Fitting a minibinder to a DjlA N-terminal domain

How can a small helical protein cover a surface where oily side chains lie among charged and polar ones? It must shield the former from water while leaving the latter with partners. That is the problem posed by our target, a co-chaperone DjlA N-terminal domain-containing protein from the Bacteroidota/Chlorobiota group.

Target sequence: MKTEAFQNLLLKSAISVMACDGSIDDSEIAEIRNMADNEIYFMGFDIEKPFEETLGYIKENGKNAINEYLNELNQHQLNSKQELLLIEVLIRTIESDNKIEDSEIKFLQMVKSKLSVSEETIITQFPQQMKYLIDFHNYGLHEEFTDEIEFTSDN

Starting binder, 68 residues: PKEKKMSAEDKIAESIIKSLLSGDGGDEDDEDKKIRLQTILFDLAEDDDFSEDTFMRFRRRIVDYVRR

Computed backbone of the complex, before any changes:
């Protein structure tokens, strides 16, 4: 997979996990931009157009966009190292505001269920995040994301 | 014998980072160095000779370097 295509997938992953709780606001957008400026994963990647397109698609399509992301993930045939980098991006995004929502945990578990890397391998590489990396609620058995997603300008 | 020492994989990662950054030449911008490290990280992710543990140790060294 080309570097830019993988970087775009990582960006989609970060936006999707933030949006899956039903809102994405200016502070969350700024956190994703800060991650893109400071993390090695996004060096040399111009996020502006891909970010606007992904956010706009999620705003127009809600949970359908999230489910399309999950289905698209199956099609990329990532190797286990690429999958671990994707998991790290999700962890970084989820932890960025020190508030871990149930919908974010559900999204993470559904992403894990689409990957080939095992839960044991993921926990071995991220042992301090074990509390939300273990799928206690069997969210990974769900076939699609069913939570409502609405975007409002001001609430 | 509880010695603190870098693992062999960590030494390999440090050597790769040093070699790539010291290739010499002129005044390369810090941003250009970070782009080269990102390219190498993603190339190594596709390298079947690297185990998951070795790759993730290398990734940690690069992430630590780029953050500081």
């Amino acid at each position: 997979m080309k570097t830019e295509a993988f970087q775009n997938l990582l960006l989609k992953s970060a936006i999707s996990v933030m949006a899956c709780d039903g809102s994405i606001d200016d502070s969350e957008i700024a956190e994703i931009r800060n991650m893109a400026d400071n993390e090695i994963y996004f060096m040399g990647f111009d996020i502006e157009k891909p970010f606007e397109e992904t956010l706009g698609y999620i705003k127009e399509n809600g949970k359908n966009a999230i489910n399309e992301y999950l289905n698209e993930l199956n099609q990329h045939q990532l190797n286990s190292k690429q999958e671990l980098l994707l998991i790290e991006v999700l962890i970084r995004t989820i932890e960025s505001d020190n508030k871990i929502e149930d919908s974010e945990i559900k999204f993470l578990q559904m992403v894990k269920s689409k990957l080939s890397v095992s839960e044991e391998t993921i926990i071995t590489q991220f042992p301090q995040q074990m509390k939300y990396l273990i799928d206690f609620h069997n969210y990974g058995l769900h076939e699609e994301f069913t939570d409502e997603i609405e975007f409002t300008s001001d609430n | 014998p509880k010695e603190k020492k870098m693992s062999a994989e960590d030494k390999i990662a440090e050597s790769i980072i040093k070699s790539l950054l010291s290739g010499d030449g002129g005044d390369e911008d810090d941003e250009d160095k970070k782009i080269r490290l990102q390219t190498i990280l993603f190339d190594l992710a596709e390298d079947d000779d690297f185990s998951e543990d070795t790759f993730m140790r290398f990734r940690r060294r690069i992430v630590d370097y780029v953050r500081r």

All structures here are predicted, and the verdicts on binding are computed from them rather than measured. Each variant is compared with the parent, the best design so far. Mutations are always in the binder, whose second and third helices and connecting loop face the target.

1. With Q38K, L44I and M56L, is binding tightened or loosened? Prediction: tightened, by the look of it. On helix 2, the long K38 keeps glutamine's hydrogen bond to the backbone of target M43 and also reaches target Q7 and Y41. The backbone of I44 bonds to target K81, while L56, on helix 3, keeps target Q125 but loses L84 and F126. No single mutation can take the credit, and all three enter the parent.

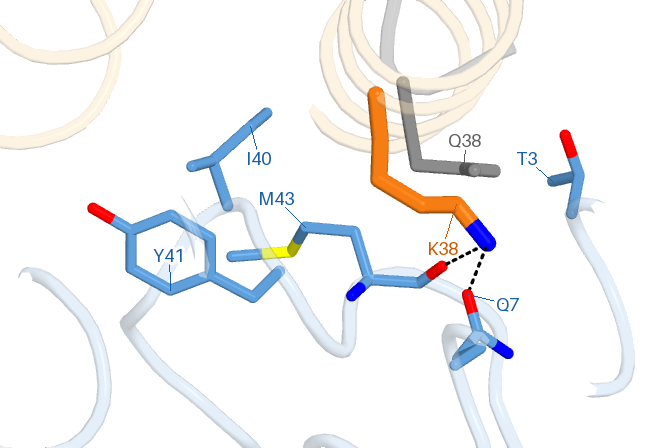
Q38K near target Q7, I40, Y41 and M43, with the old side chain gray, the new one orange and target residues blue. Dashes in these pictures mark polar contacts in a single prediction; the text follows the consensus of the predictions, so the two can differ.

2. Do A45G and E52M make the binder less sticky? Prediction: no, about equally sticky. G45, late in helix 2, preserves the backbone bonds to target N79 and K81. On helix 3, M52 rests against target S80, K81 and L84, which glutamate only grazes. Binder K38 loses its bond to target Q7, so gains and losses may cancel. The parent stays.

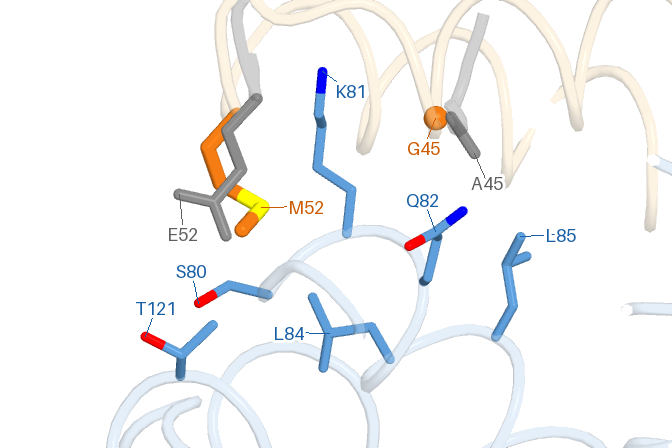
A45G and E52M near target S80, K81 and L84.

3. Is the combination of E46S, E52M and R67H affinity-enhancing, affinity-reducing or neutral? Prediction: affinity-enhancing. The short S46 gives up most contact with the target's N-terminus, and M52 again covers target L84. Near the binder's C-terminus, H67 removes a positive charge beside target R92, touches E39 and Y41, and hydrogen-bonds to R92 and the I40 backbone. Less repulsion and better packing plausibly contribute. All three are kept.

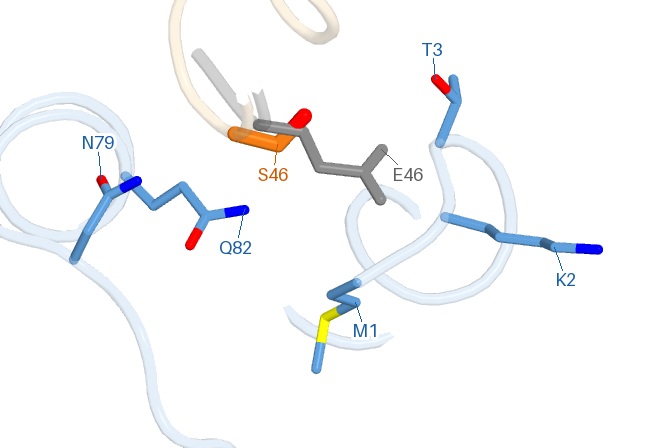
E46S near target M1, K2, T3 and N79.

4. Do L41N, D48S and F50L help or hurt? Prediction: they hurt badly. No reliable complex emerges, so we have only the parent's contacts to reason from. Binder L41 touches target L85, an oily partner ill suited to asparagine. In the loop, D48 hardly meets the target and F50 bonds to target K81 through its backbone, so these two mutations might act through loop shape.

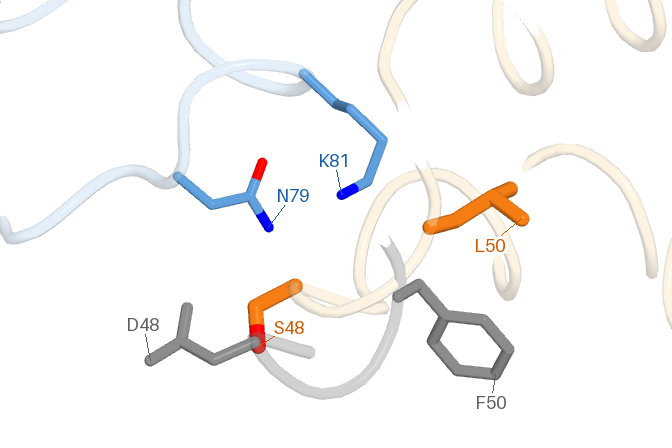
F50L and D48S near target N79 and K81.

5. Is binding impaired by L37Q, A45K and R60M? Prediction: yes, severely, with no dependable docking. Binder L37 and R60 make only glancing contacts, but A45 sits directly against target K81. A lysine there would bring both bulk and like charge, making it the likeliest suspect.

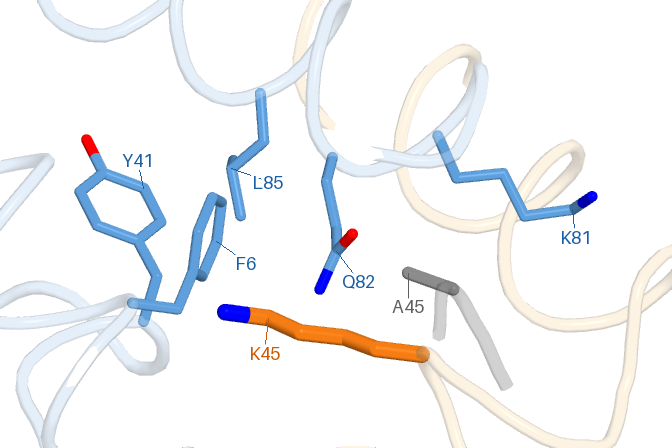
A45K near target K81, Q82 and L85.

6. Do E31Q, I62L and V66M improve or worsen binding? Prediction: neither; they look neutral. Q31 remains at the fringe of target M43. On helix 3, L62 and M66 meet target I40 just as their predecessors do, suggesting some freedom among hydrophobic side chains here. The parent is unchanged.

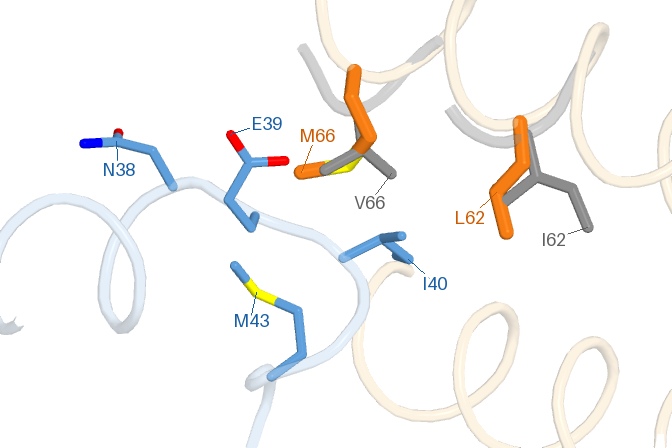
V66M and I62L near target E39, I40 and M43.

7. With F55R, L56I and V66M, is binding tightened or loosened? Prediction: greatly loosened. The binder finds no convincing placement. In the parent, F55 covers target K81, L84 and L85, so arginine would put a charge against two leucines and a lysine. V66M appears tolerated in variant 6, but L56I, beside target Q125, could share the blame.

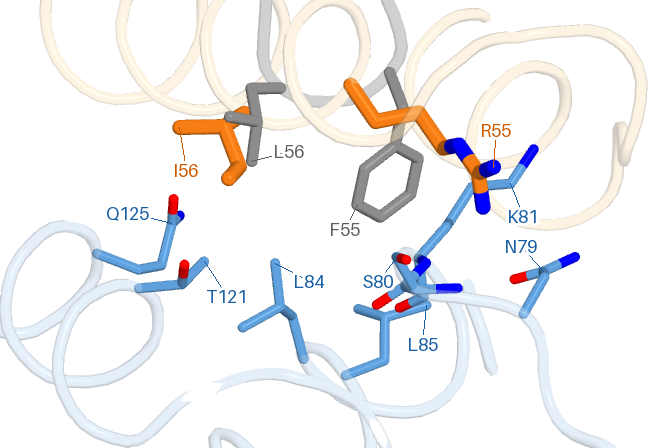
F55R and L56I near target K81, L84, L85 and Q125.

8. Do F42D, A45S and I62L make the binder less sticky? Prediction: yes, far less. The F42 ring on helix 2 spans target T3, F6, Q7, L10, Y41 and L85, whereas aspartate reaches only T3. S45 loses its hold on target K81, and L62 still meets I40. Trading a ring for a small anion in this largely oily pocket is probably the main cost.

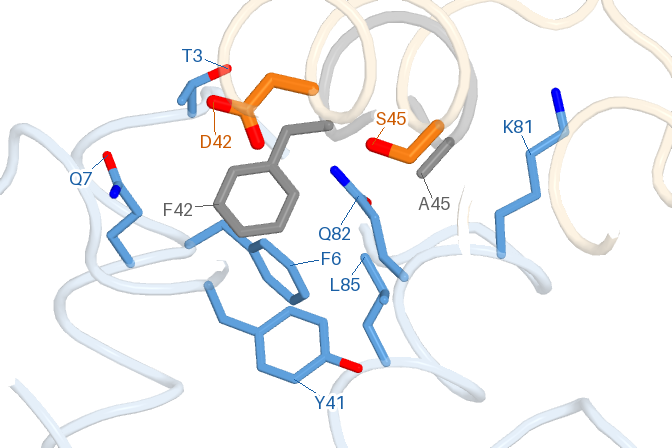
F42D and A45S near target T3, F6, Y41, K81 and L85.

9. How would you classify L41I, A45F and M52A together: enhancing, reducing or neutral? Prediction: strongly affinity-reducing. The modelled complex is too uncertain to read. Phenylalanine may not fit where A45 meets target K81, alanine likely forfeits M52's reach to target L84, and isoleucine reshapes the side chain facing target L85.

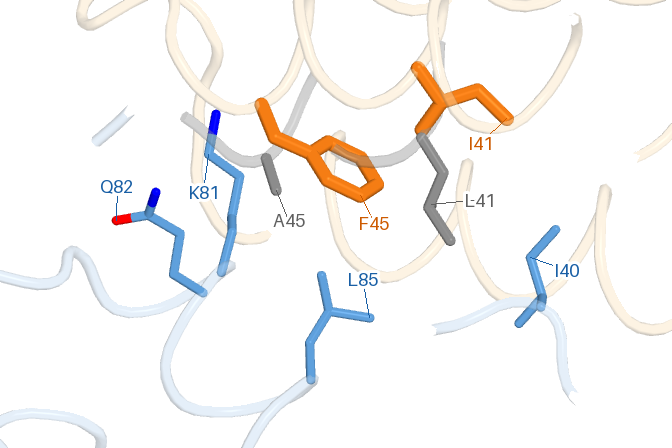
A45F and L41I, laid onto the parent's pose, near target I40, K81 and L85.

10. Do L21I and R59K help or hurt? Prediction: they help. Position 21, on helix 1, has no lasting target contact either way. On helix 3, K59 keeps the salt bridge to target E88 but drops arginine's contacts with L85 and Q125. Elsewhere, binder K38 gains target T3 and binder L41 gains target I40. These shifts do not clearly explain the gain. Both mutations join the parent.

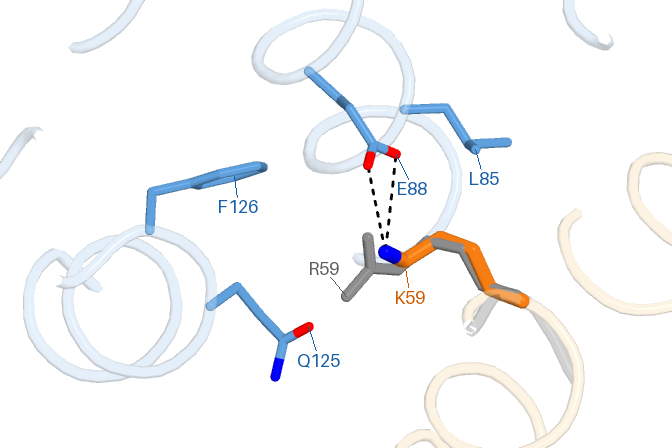
R59K near target L85, E88 and Q125.

11. Is binding impaired by D29T, I35V and F42L? Prediction: yes, heavily. Loop position 29 stays clear of the target. On helix 2, the shorter V35 keeps target M43 but loses G44, and L42 stays in the pocket but no longer reaches target L85. Two modest trims may together weaken this helix's fit.

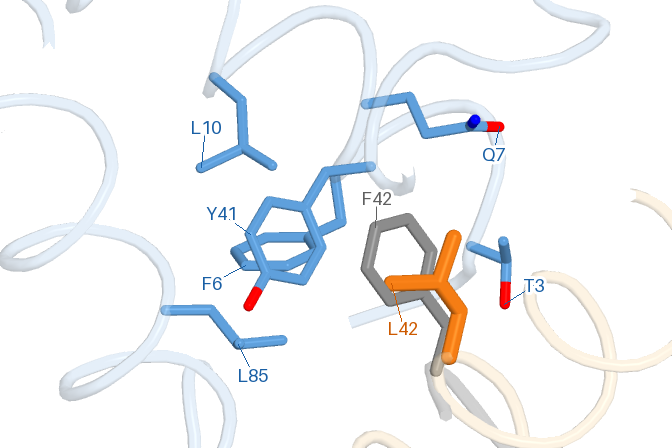
F42L near target F6, Y41 and L85.

12. Do F42L and F50V improve or worsen binding? Prediction: they worsen it. L42 again misses target L85, while V50 retains the backbone bond to target K81. The recurring loss suggests that leucine cannot fill the pocket as the ring does, although F50V may contribute.

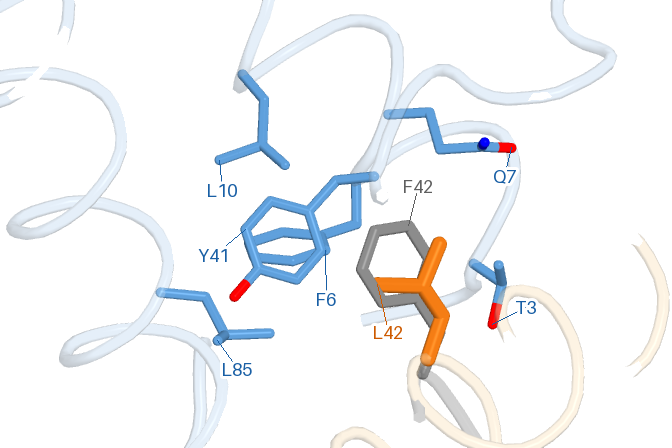
F42L among target T3, F6, Q7, Y41 and L85.

13. With A45G, F50I and H67N, is binding tightened or loosened? Prediction: loosened, it seems. G45 lets go of target K81, though I50 keeps its own backbone bond there. N67 loses histidine's contacts with target E39, I40 and Y41, which may leave the end of helix 3 less anchored.

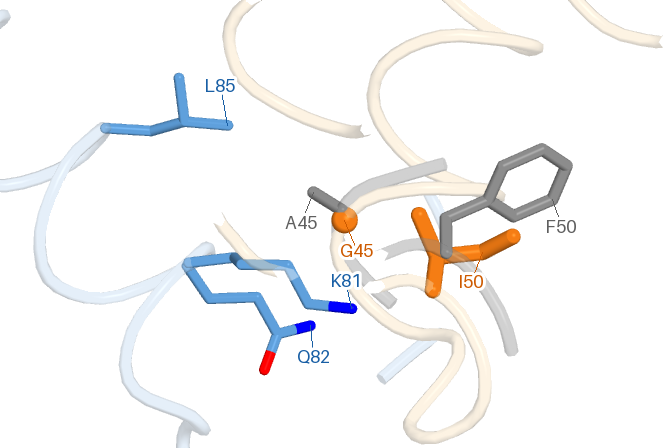
A45G and F50I near target K81, Q82 and L85.

14. Do D48N, L56M and K59N make the binder less sticky? Prediction: yes, much less, and no trustworthy arrangement is found. Position 48 is peripheral, and M56 restores the starting residue near target Q125. Suspicion therefore falls on K59N, since neutral asparagine cannot form the salt bridge to target E88.

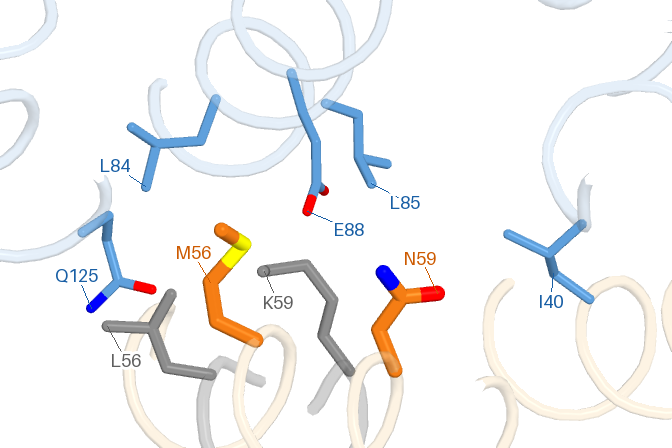
K59N and L56M, laid onto the parent's pose, near target L84, E88 and Q125.

15. Is the pair I35V and A45G affinity-enhancing, affinity-reducing or neutral? Prediction: affinity-reducing. V35 again loses target G44. G45 keeps both backbone bonds but lacks the methyl group that touches target K81. Since A45G also occurs in neutral variant 2, its cost may be small or offset there by E52M.

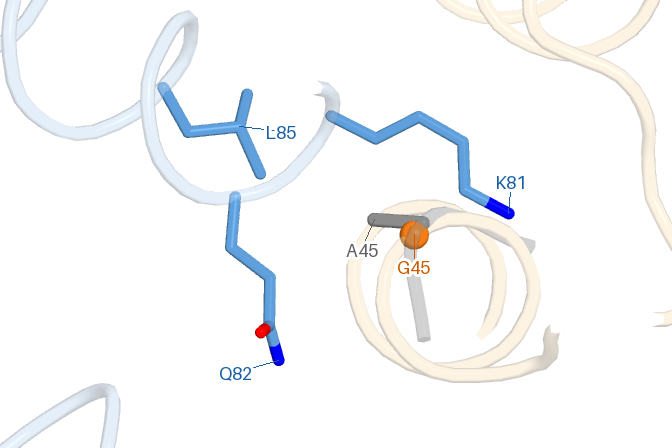
A45G near target K81, Q82 and L85.

16. Do K34L, A45I and K59V help or hurt? Prediction: they hurt greatly, leaving the docking unresolved. Leucine might suit target M43, which binder K34 touches. However, branched I45 probably crowds target K81, and V59 offers no charge to target E88.

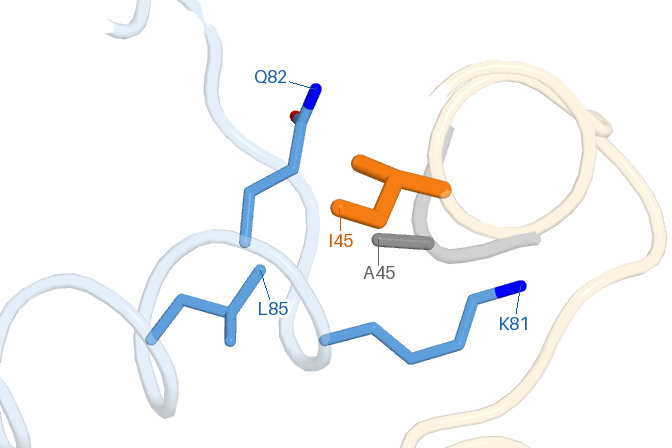
A45I, laid onto the parent's pose, near target K81, Q82 and L85.

17. Is binding impaired by I35V, K38G and H67K? Prediction: yes, impaired. G38 abandons target T3, Q7 and M43 and scarcely reaches I40, while V35 also loses M43. K67 swaps histidine's contacts for a like charge near target R92. Lost packing and renewed repulsion could both matter.

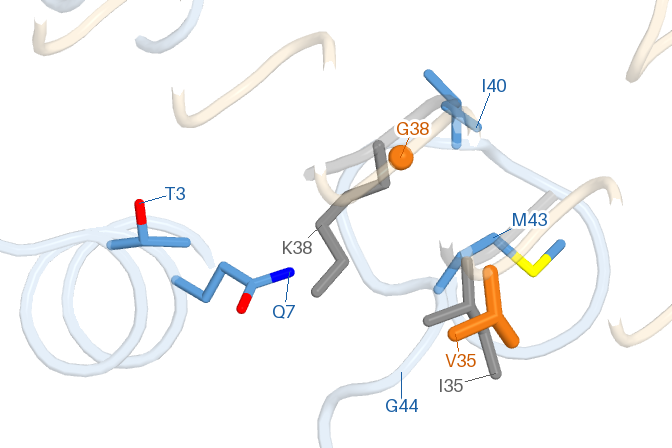
K38G and I35V near target Q7, I40, M43 and G44.

18. Do A45Y, F55E and K59A improve or worsen binding? Prediction: they worsen it sharply. No credible complex forms in the model. Tyrosine likely crowds target K81, glutamate replaces the ring over target L85 with a charge, and alanine cannot pair with target E88. Any of these might suffice.

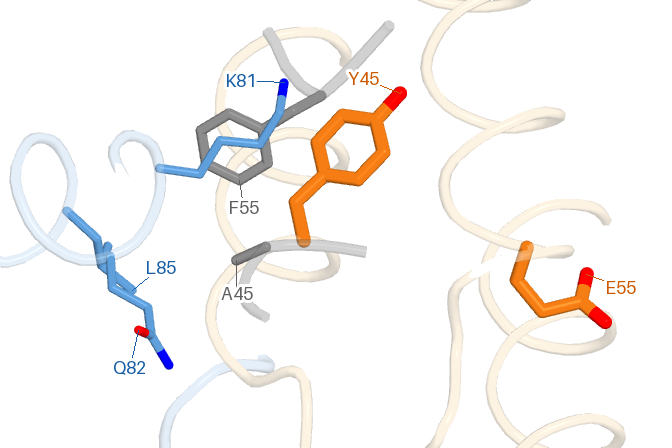
A45Y and F55E near target K81, Q82 and L85.

The best design overall is variant 10, carrying L21I, Q38K, L44I, E46S, E52M, M56L, R59K and R67H. Its modelled interface is confident, and it is predicted to bind far better than the start.

Final binder: PKEKKMSAEDKIAESIIKSLISGDGGDEDDEDKKIRLKTILFDIASDDDFSMDTFLRFKRRIVDYVHR

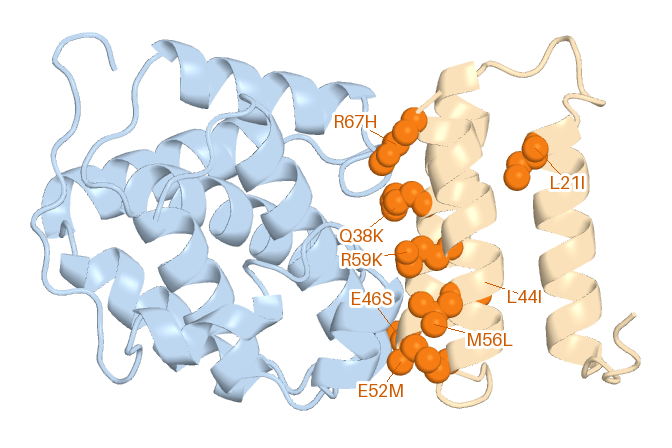
The final complex, with the target pale blue, the binder pale orange and side chains that differ from the start as orange spheres.

So what does this target want? Because mutations come in groups, each preference is an inference. The predictions favor a hydrophobic center, with binder F42 in the pocket lined by target F6, Y41 and L85, and with F55 and M52 along the target's K81 helix. Around target I40 and M43, they favor isoleucine at binder position 35, a long lysine at 38 and leucine at 41, while 62 and 66 accept other oily side chains.

They also favor a small alanine at 45, where the binder's backbone bonds to target N79 and K81, and a loop that retains F50. Position 59 wants a positive charge for target E88, and histidine suits 67. Avoid bulk at 45, charge at 42 or 55, shorter side chains at 35, 38 or 42, and lysine or arginine beside target R92.